# Substitutions in a minibinder against a MarR family regulator

The target was a DNA-binding transcriptional regulator of the MarR family, from Verrucomicrobiota.

Target sequence: MRRTSLDNVNRKPLSEAEQVFESIHYLMHLFRSGMYRVLRDGPYKLTHLEGKLLGYFSRHPGSTLGDLAEETGKDKGQLARLIRSLKEQGLLASVEDDTDRRKVKLALTPQGEKIHQMLRKEVSRLSEIAIQGLDAGQRQYLLARLNRIQSNLEESFRGDS

Starting binder sequence: QLYNIEVFLFRINGSLIIHIQLRPVGSDPDSEYDYEVVTVEIPLKDLGRNEITKELEDGRKLRVLVKKEGKRVRVRVDLPGHKPVVAEKKL

The two are predicted to dock like this:
């Protein structure tokens, strides 16, 4: 219903499984776009990936570019540019510990942690809005179904080993 | 609520940053949401015997005790019902 009729005329009908995936994808899009709106009137302009890096360093202070690349599987060049952007904005800093200058350790500045907390609070607020109209039983049922979907995928990815 | 408490000490921009991470016992250690961070910043020139109290989201008081001994700093973090957590750093 949200797509134009022209978009739908040229596509196969989605299976129920595909409809579930498309719904989850669209919900994540709504959460992502909604959460960064709290920053639009301030001095910080963060991409989604930059916001994810704030969360990473909040959870893993003192990590290096190498640690981040290993954890995410992302290109080091891309990550280096994101790190540089966060440092230029004063949200991330190199640790002034000189024990190993070739392994530059990174941590959020106090302002970087503040911005991360603002984003986390907005996700929490949006989450409460999103479940309005669902009673406790409906919320529990939804969680159980989502957990089952997650388990099915995780089991499939475990492979032979 | 009991927590797993970790304390990280960093020198950043002429200050000691004390990063205290609190994770509920039994929570997913990789969760993006199931943790709390308390940050304390003390300029290096102000290090000595410092006592700082921070309030957690649930209202409990987290005590941070700092003692500089020469070129080393020792930080002790106390929360009621928990064993103290100690971290040290050579400045």

All structures and effects on binding described here were computed, not measured.

## Trial 1: E41M

E41M, in the binder's third strand, scored far above the starting design and became the parent, the design on which further substitutions were made. Like the glutamate, Met41 rested against target Pro110, whose nonpolar ring may suit methionine. Elsewhere, binder Ile12 gained packing on target Ala93, binder Thr39 on target Pro110, and binder Glu57 formed a salt bridge with target Arg120, while binder Glu32 lost its bridge to target Lys52. The gain may have owed as much to these adjustments as to the methionine's own contact.

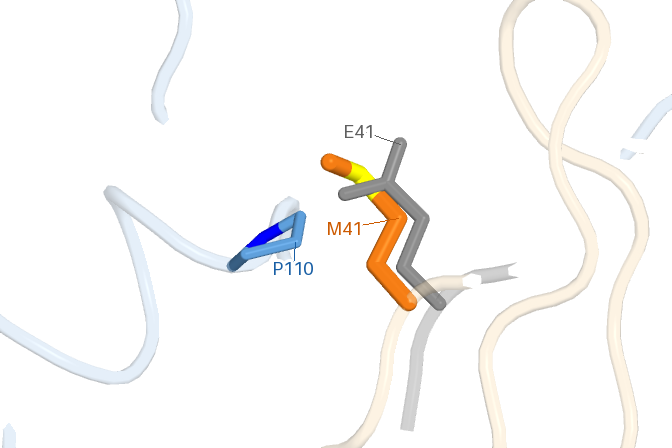
E41M beside target Pro110, with the old side chain gray, the new one orange and the target's residues blue. The close-ups each come from a single predicted structure, whose polar contacts are dashed; only those that persist from model to model count as bonds in the text.

## Trial 2: Q21Y

Q21Y, in the second strand, scored far below the parent. Binder Gln21 had hydrogen-bonded to the backbone of target Ser58 and Arg59, whereas the variant could not be placed reliably on the target. A bulky, rigid ring probably could not reproduce the amide's fit there.

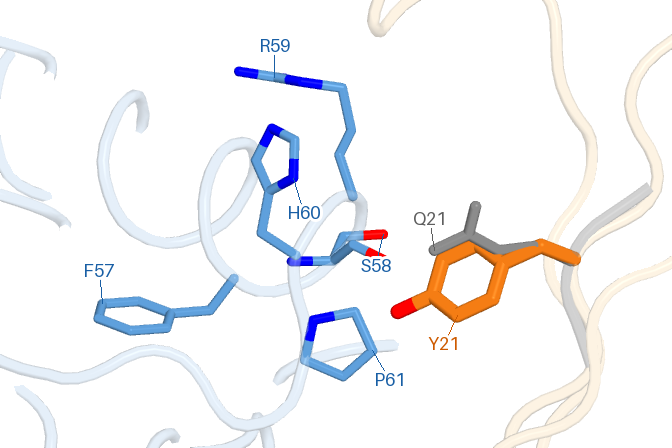
Q21Y laid onto the parent's pose, with target Phe57, Ser58, Arg59, His60 and Pro61.

## Trial 3: S31Y and Y35Q

Together, the loop substitutions S31Y and Y35Q were computed to be strongly unfavorable. Binder Ser31 had only grazed target Arg59, but binder Tyr35 had packed against that residue and hydrogen-bonded to target Ser58 and His116. No dependable pose emerged. Losing the tyrosine seemed the likelier cause, although the trial did not separate the substitutions.

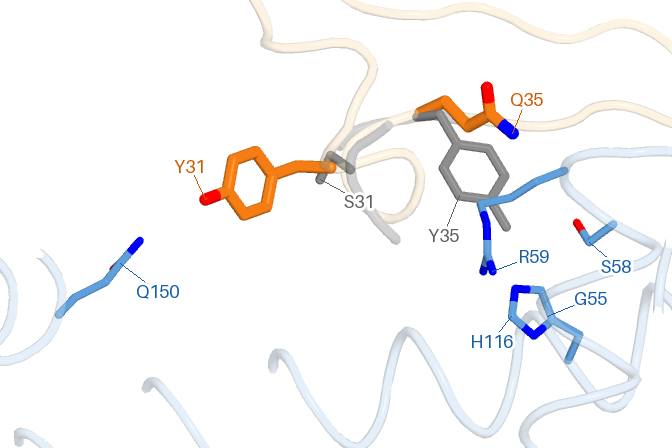
Y35Q and S31Y laid onto the parent's pose, with target residues including Ser58, Arg59 and His116.

## Trial 4: V37L and E57D

The variant with V37L in the third strand and E57D in a loop scored far below the parent. Binder Val37 had lain against target Glu113, and binder Glu57 had paired with target Arg120. The variant's placement was too uncertain to assign contacts. Leucine may have crowded the target helix, or the shorter aspartate may have fallen short of the arginine.

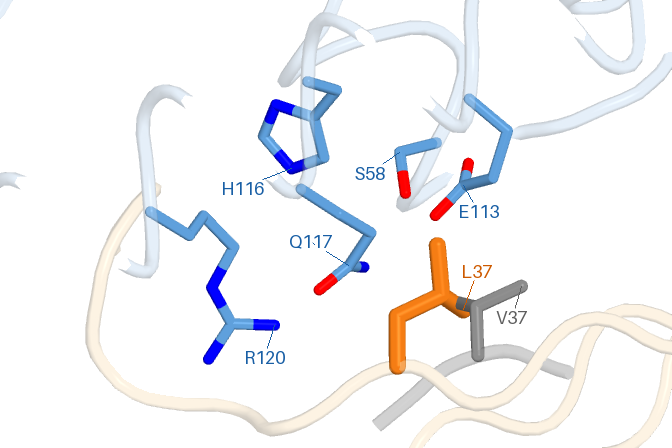
V37L with target Ser58, Glu113, His116, Gln117 and Arg120.

## Trial 5: R23W

R23W, in the second strand, was computed to be unfavorable. Both side chains made only marginal contact with target Arg59, so removing a positive charge near it brought no net benefit. Binder Tyr35 lost its hydrogen bond to target His116, and binder Glu57 its salt bridge to target Arg120, suggesting an indirect disturbance by the large ring.

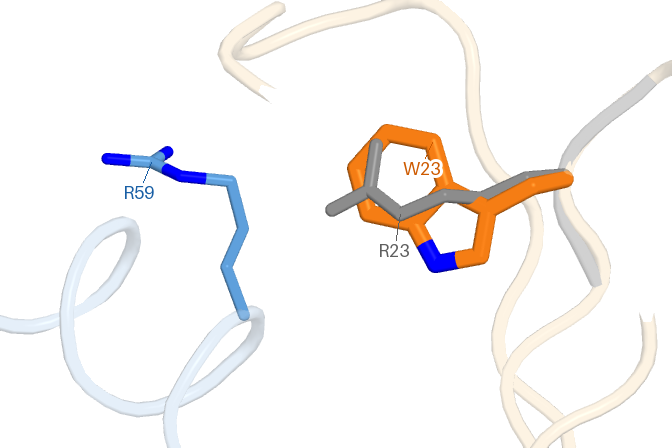
R23W beside target Arg59.

## Trial 6: Y35D

With the loop substitution Y35D, the design scored far below the parent. The tyrosine's hydrogen bonds to target Ser58 and His116 and its packing on target Arg59 disappeared, and Asp35 made only a backbone hydrogen bond to target Arg120. The binder shifted, and its Gln21 let go of the target's Ser58 backbone. The site appeared to need the reach and surface of a hydroxyl-tipped ring, which neither aspartate nor the earlier glutamine offered.

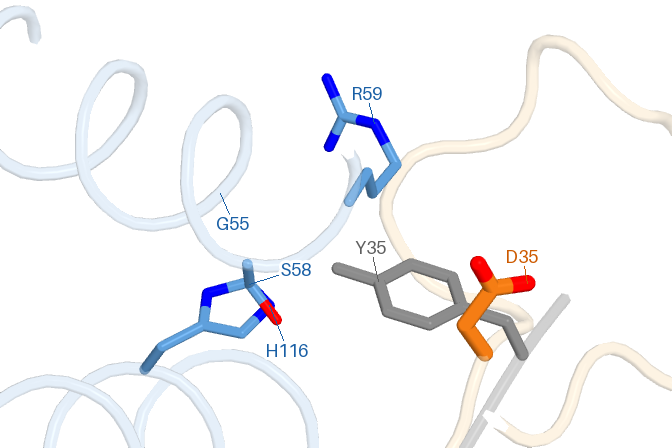
Y35D with target Gly55, Ser58, Arg59 and His116.

## Trial 7: F10N

F10N, in the first strand, scored below the parent. Binder Phe10 had covered target Pro61, Gly62, Val95 and Ala107, of which Asn10 reached only Val95. Binder Ile12 also lost its packing on target Ala93. A polar amide was probably a poor match for this largely nonpolar patch.

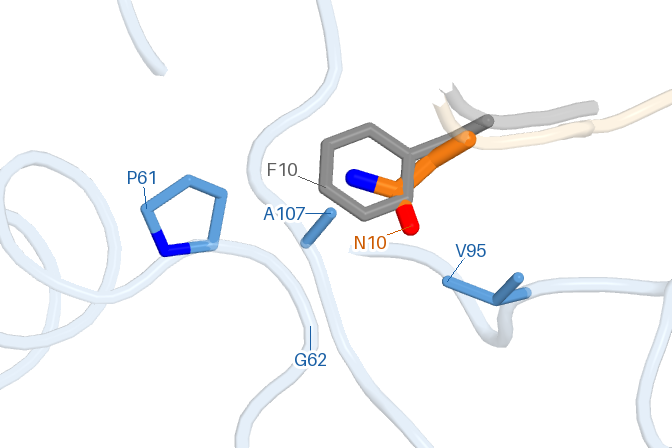
F10N with target Pro61, Gly62, Val95 and Ala107.

## Trial 8: K89F

In the seventh strand, K89F was computed to be unfavorable. Binder Lys89 had formed a salt bridge with target Asp97, and the uncharged phenylalanine found no lasting partner. Packing of binder Phe10 on target Gly62 and binder Thr39 on target Pro110 also lapsed, and binder Arg23 approached the like-charged target Arg59. These costs apparently outweighed a restored bridge from binder Glu32 to target Lys52.

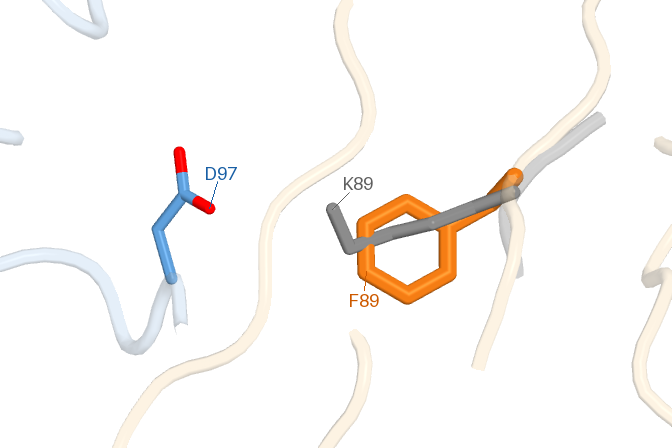
K89F beside target Asp97.

## Trial 9: F8K

F8K, in the first strand, scored above the parent and was carried forward alongside Met41. Binder Phe8 had packed against target Pro61, which Lys8 merely brushed. Binder Glu32 gained a salt bridge with target Arg59, while binder Phe10, Ile12 and His19 lost packing on target Ala107, Ala93 and Ser58, respectively. Lysine may suit a partly exposed position, but the contacts did not clearly explain the gain.

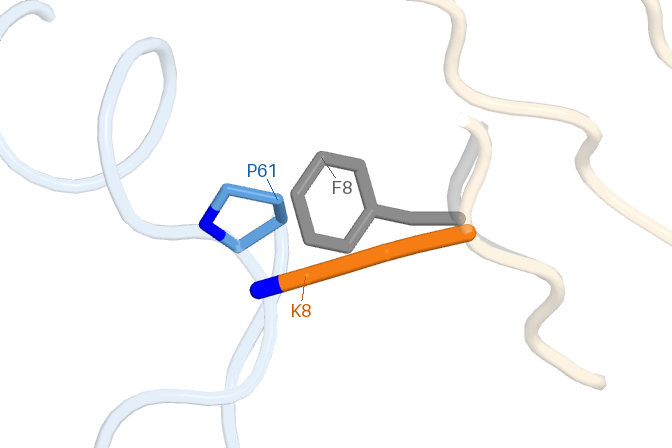
F8K beside target Pro61.

## Trial 10: Q21K

The second-strand substitution Q21K scored below the new parent. Lysine kept the glutamine's hydrogen bond to the backbone of target Arg59, so no lost contact accounted for the drop. Placing a positive charge beside that arginine may have been the cost.

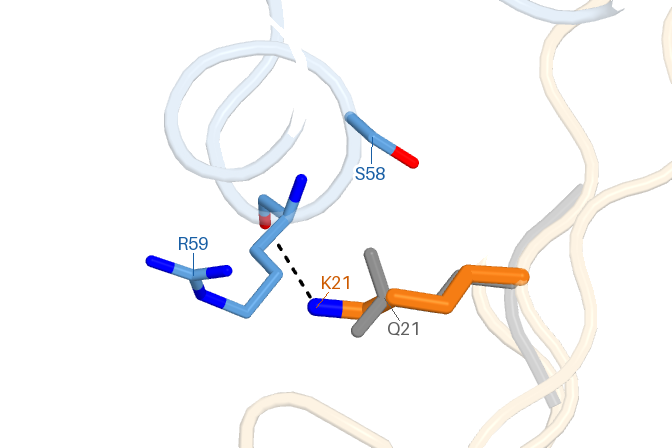
Q21K with target Ser58 and Arg59.

## Trial 11: I12K

I12K, in the first strand, was computed to be strongly unfavorable. Binder Ile12 had sat loosely among target Ala93, Ser94, Glu96, Ala107 and Leu108. Lys12 packed on target Ala93, and binder Val37 gained a backbone hydrogen bond to target Gln117. However, the backbone of binder Asn13 and Gly14 lost its hydrogen bonds to target Glu96, and binder Ile17 came off target Pro110. Accommodating a long, charged side chain probably unsettled the neighboring loop.

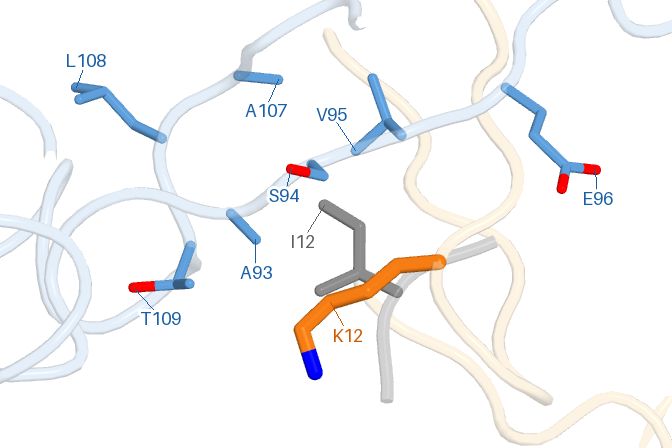
I12K with target Ala93 to Glu96 and Ala107 to Thr109.

## Trial 12: E32K

E32K, a charge reversal in a binder loop, scored about level with the parent and was not kept. Lys32 still lay against target Arg59, but the glutamate's salt bridge gave way to neighboring like charges. That bridge apparently contributed little, as is common for charge pairs exposed to water.

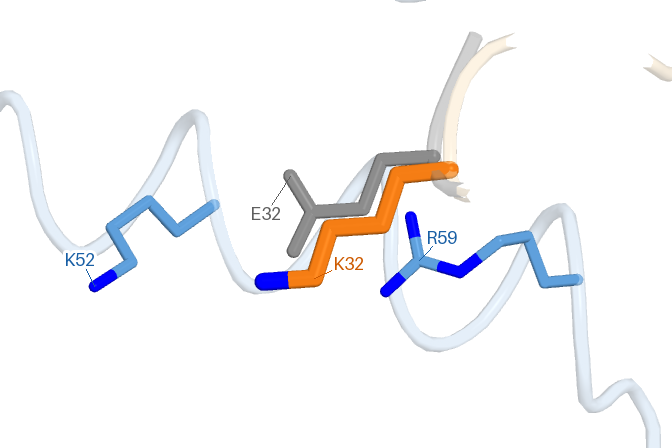
E32K with target Lys52 and Arg59.

## Trial 13: F10L and M41E

F10L in the first strand, combined with the reversion M41E in the third, was computed to be favorable, and both entered the parent. Binder Leu10 kept contact with target Val95 but gave up Pro61 and Gly62, while binder Glu41 stayed against target Pro110. Binder Lys8 gained a hydrogen bond to the target's Pro61 backbone, and binder Glu57 a salt bridge to target Arg120. Binder Tyr33 exchanged a backbone hydrogen bond to target Arg120 for packing on target Val123, and binder Glu32 lost its bridge to target Arg59.

Asparagine at position 10 had also reached only target Val95, so nonpolar character may have mattered more than coverage. Neither substitution could be credited alone, but methionine at 41 proved dispensable in this combination.

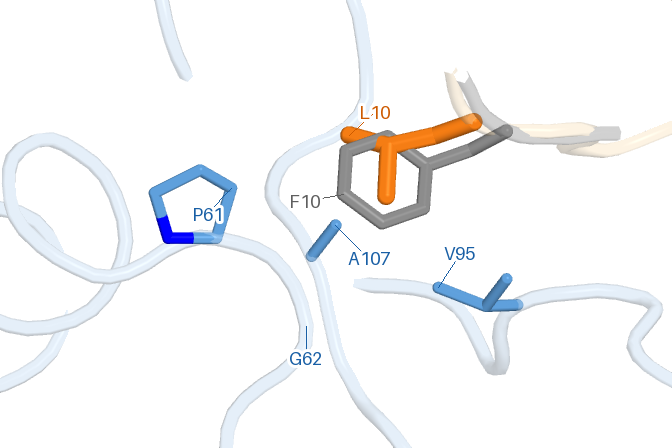
F10L with target Pro61, Gly62, Val95 and Ala107.

## Trial 14: K8F and E32D

Pairing K8F in the first strand with E32D in a loop gave a design that scored below the parent. Binder Phe8 packed on target Pro61 in place of the lysine's hydrogen bond. Binder Asp32 kept the salt bridge to target Lys52 and traded packing on target Arg59 for a bridge to it. Binder Gln21 added a hydrogen bond to the target's Ser58 backbone and packing on its Arg59. The decline despite these additions agreed with the earlier preference for Lys8, though the aspartate could have contributed.

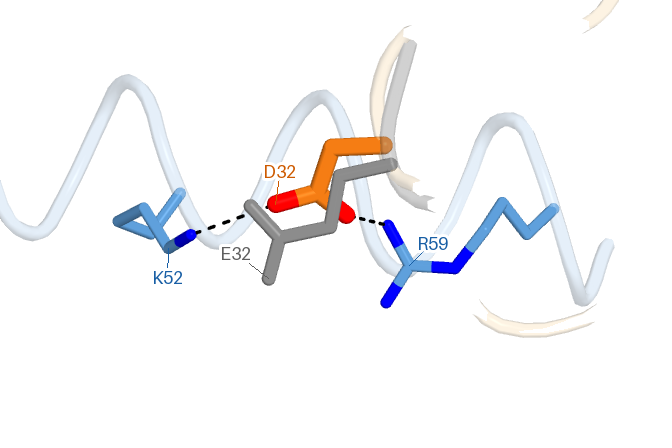
E32D with target Lys52 and Arg59.

## Trial 15: G26D and A87V

G26D in a loop and A87V in the seventh strand were together computed to be roughly neutral, and the parent was retained. Neither position engaged the target consistently before or after, which fitted the outcome.

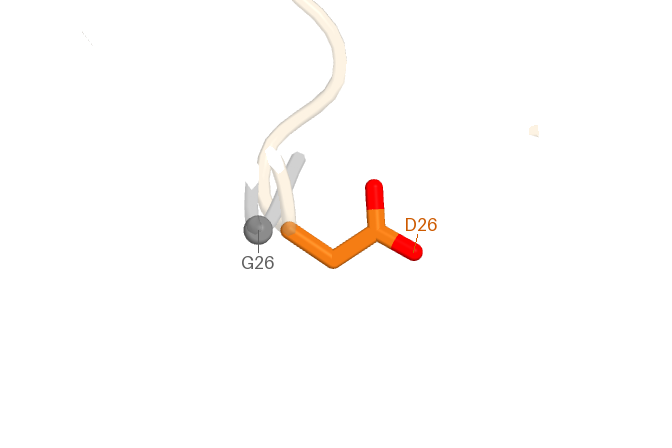
G26D, with no target residue near enough to be drawn.

## Trial 16: I17Y

I17Y, in the second strand, scored below the parent. Binder Ile17 had packed against target Pro110, whereas Tyr17 hydrogen-bonded to the backbone of target Leu108. The new polar contact, which must compete with water, probably did not repay the lost nonpolar packing.

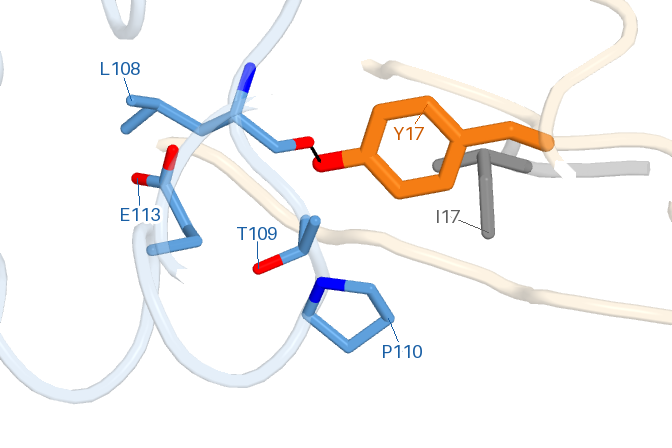
I17Y with target Leu108, Thr109, Pro110 and Glu113.

## The final design: F8K and F10L

The best design came from trial 13. It scored far above the start and had a confidently predicted interface. With position 41 back to glutamate, it differed from the start only by F8K and F10L.

Final binder sequence: QLYNIEVKLLRINGSLIIHIQLRPVGSDPDSEYDYEVVTVEIPLKDLGRNEITKELEDGRKLRVLVKKEGKRVRVRVDLPGHKPVVAEKKL

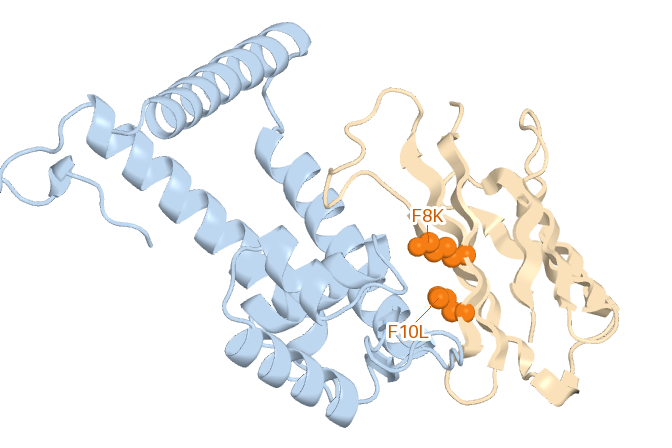
The whole final complex, with the target pale blue, the binder pale orange and side chains that differ from the start as orange spheres.

## What the predictions favored against this target

Around target Ser58, Arg59 and His116, the predictions favored tyrosine at binder position 35, for both packing and hydrogen bonding, and a neutral glutamine at 21. They favored aliphatic side chains nearby: binder Leu10 on target Val95, binder Ile17 on target Pro110, and binder Ile12 beside the Arg11, Asn13 and Gly14 that held target Glu96. Lysine was preferred over phenylalanine at binder positions 8 and 89, although Lys89 was not part of the final interface. Binder Val37 and Glu57 seemed worth keeping, but were tested only together.

Binder position 32 tolerated charge reversal, 26 and 87 tolerated a joint change, and either methionine or glutamate at 41 could pack on target Pro110. The predictions argued against shorter polar residues at binder position 35, a polar amide at 10, lysine at 12 or 21, and bulky aromatic rings at 17, 21 or 23.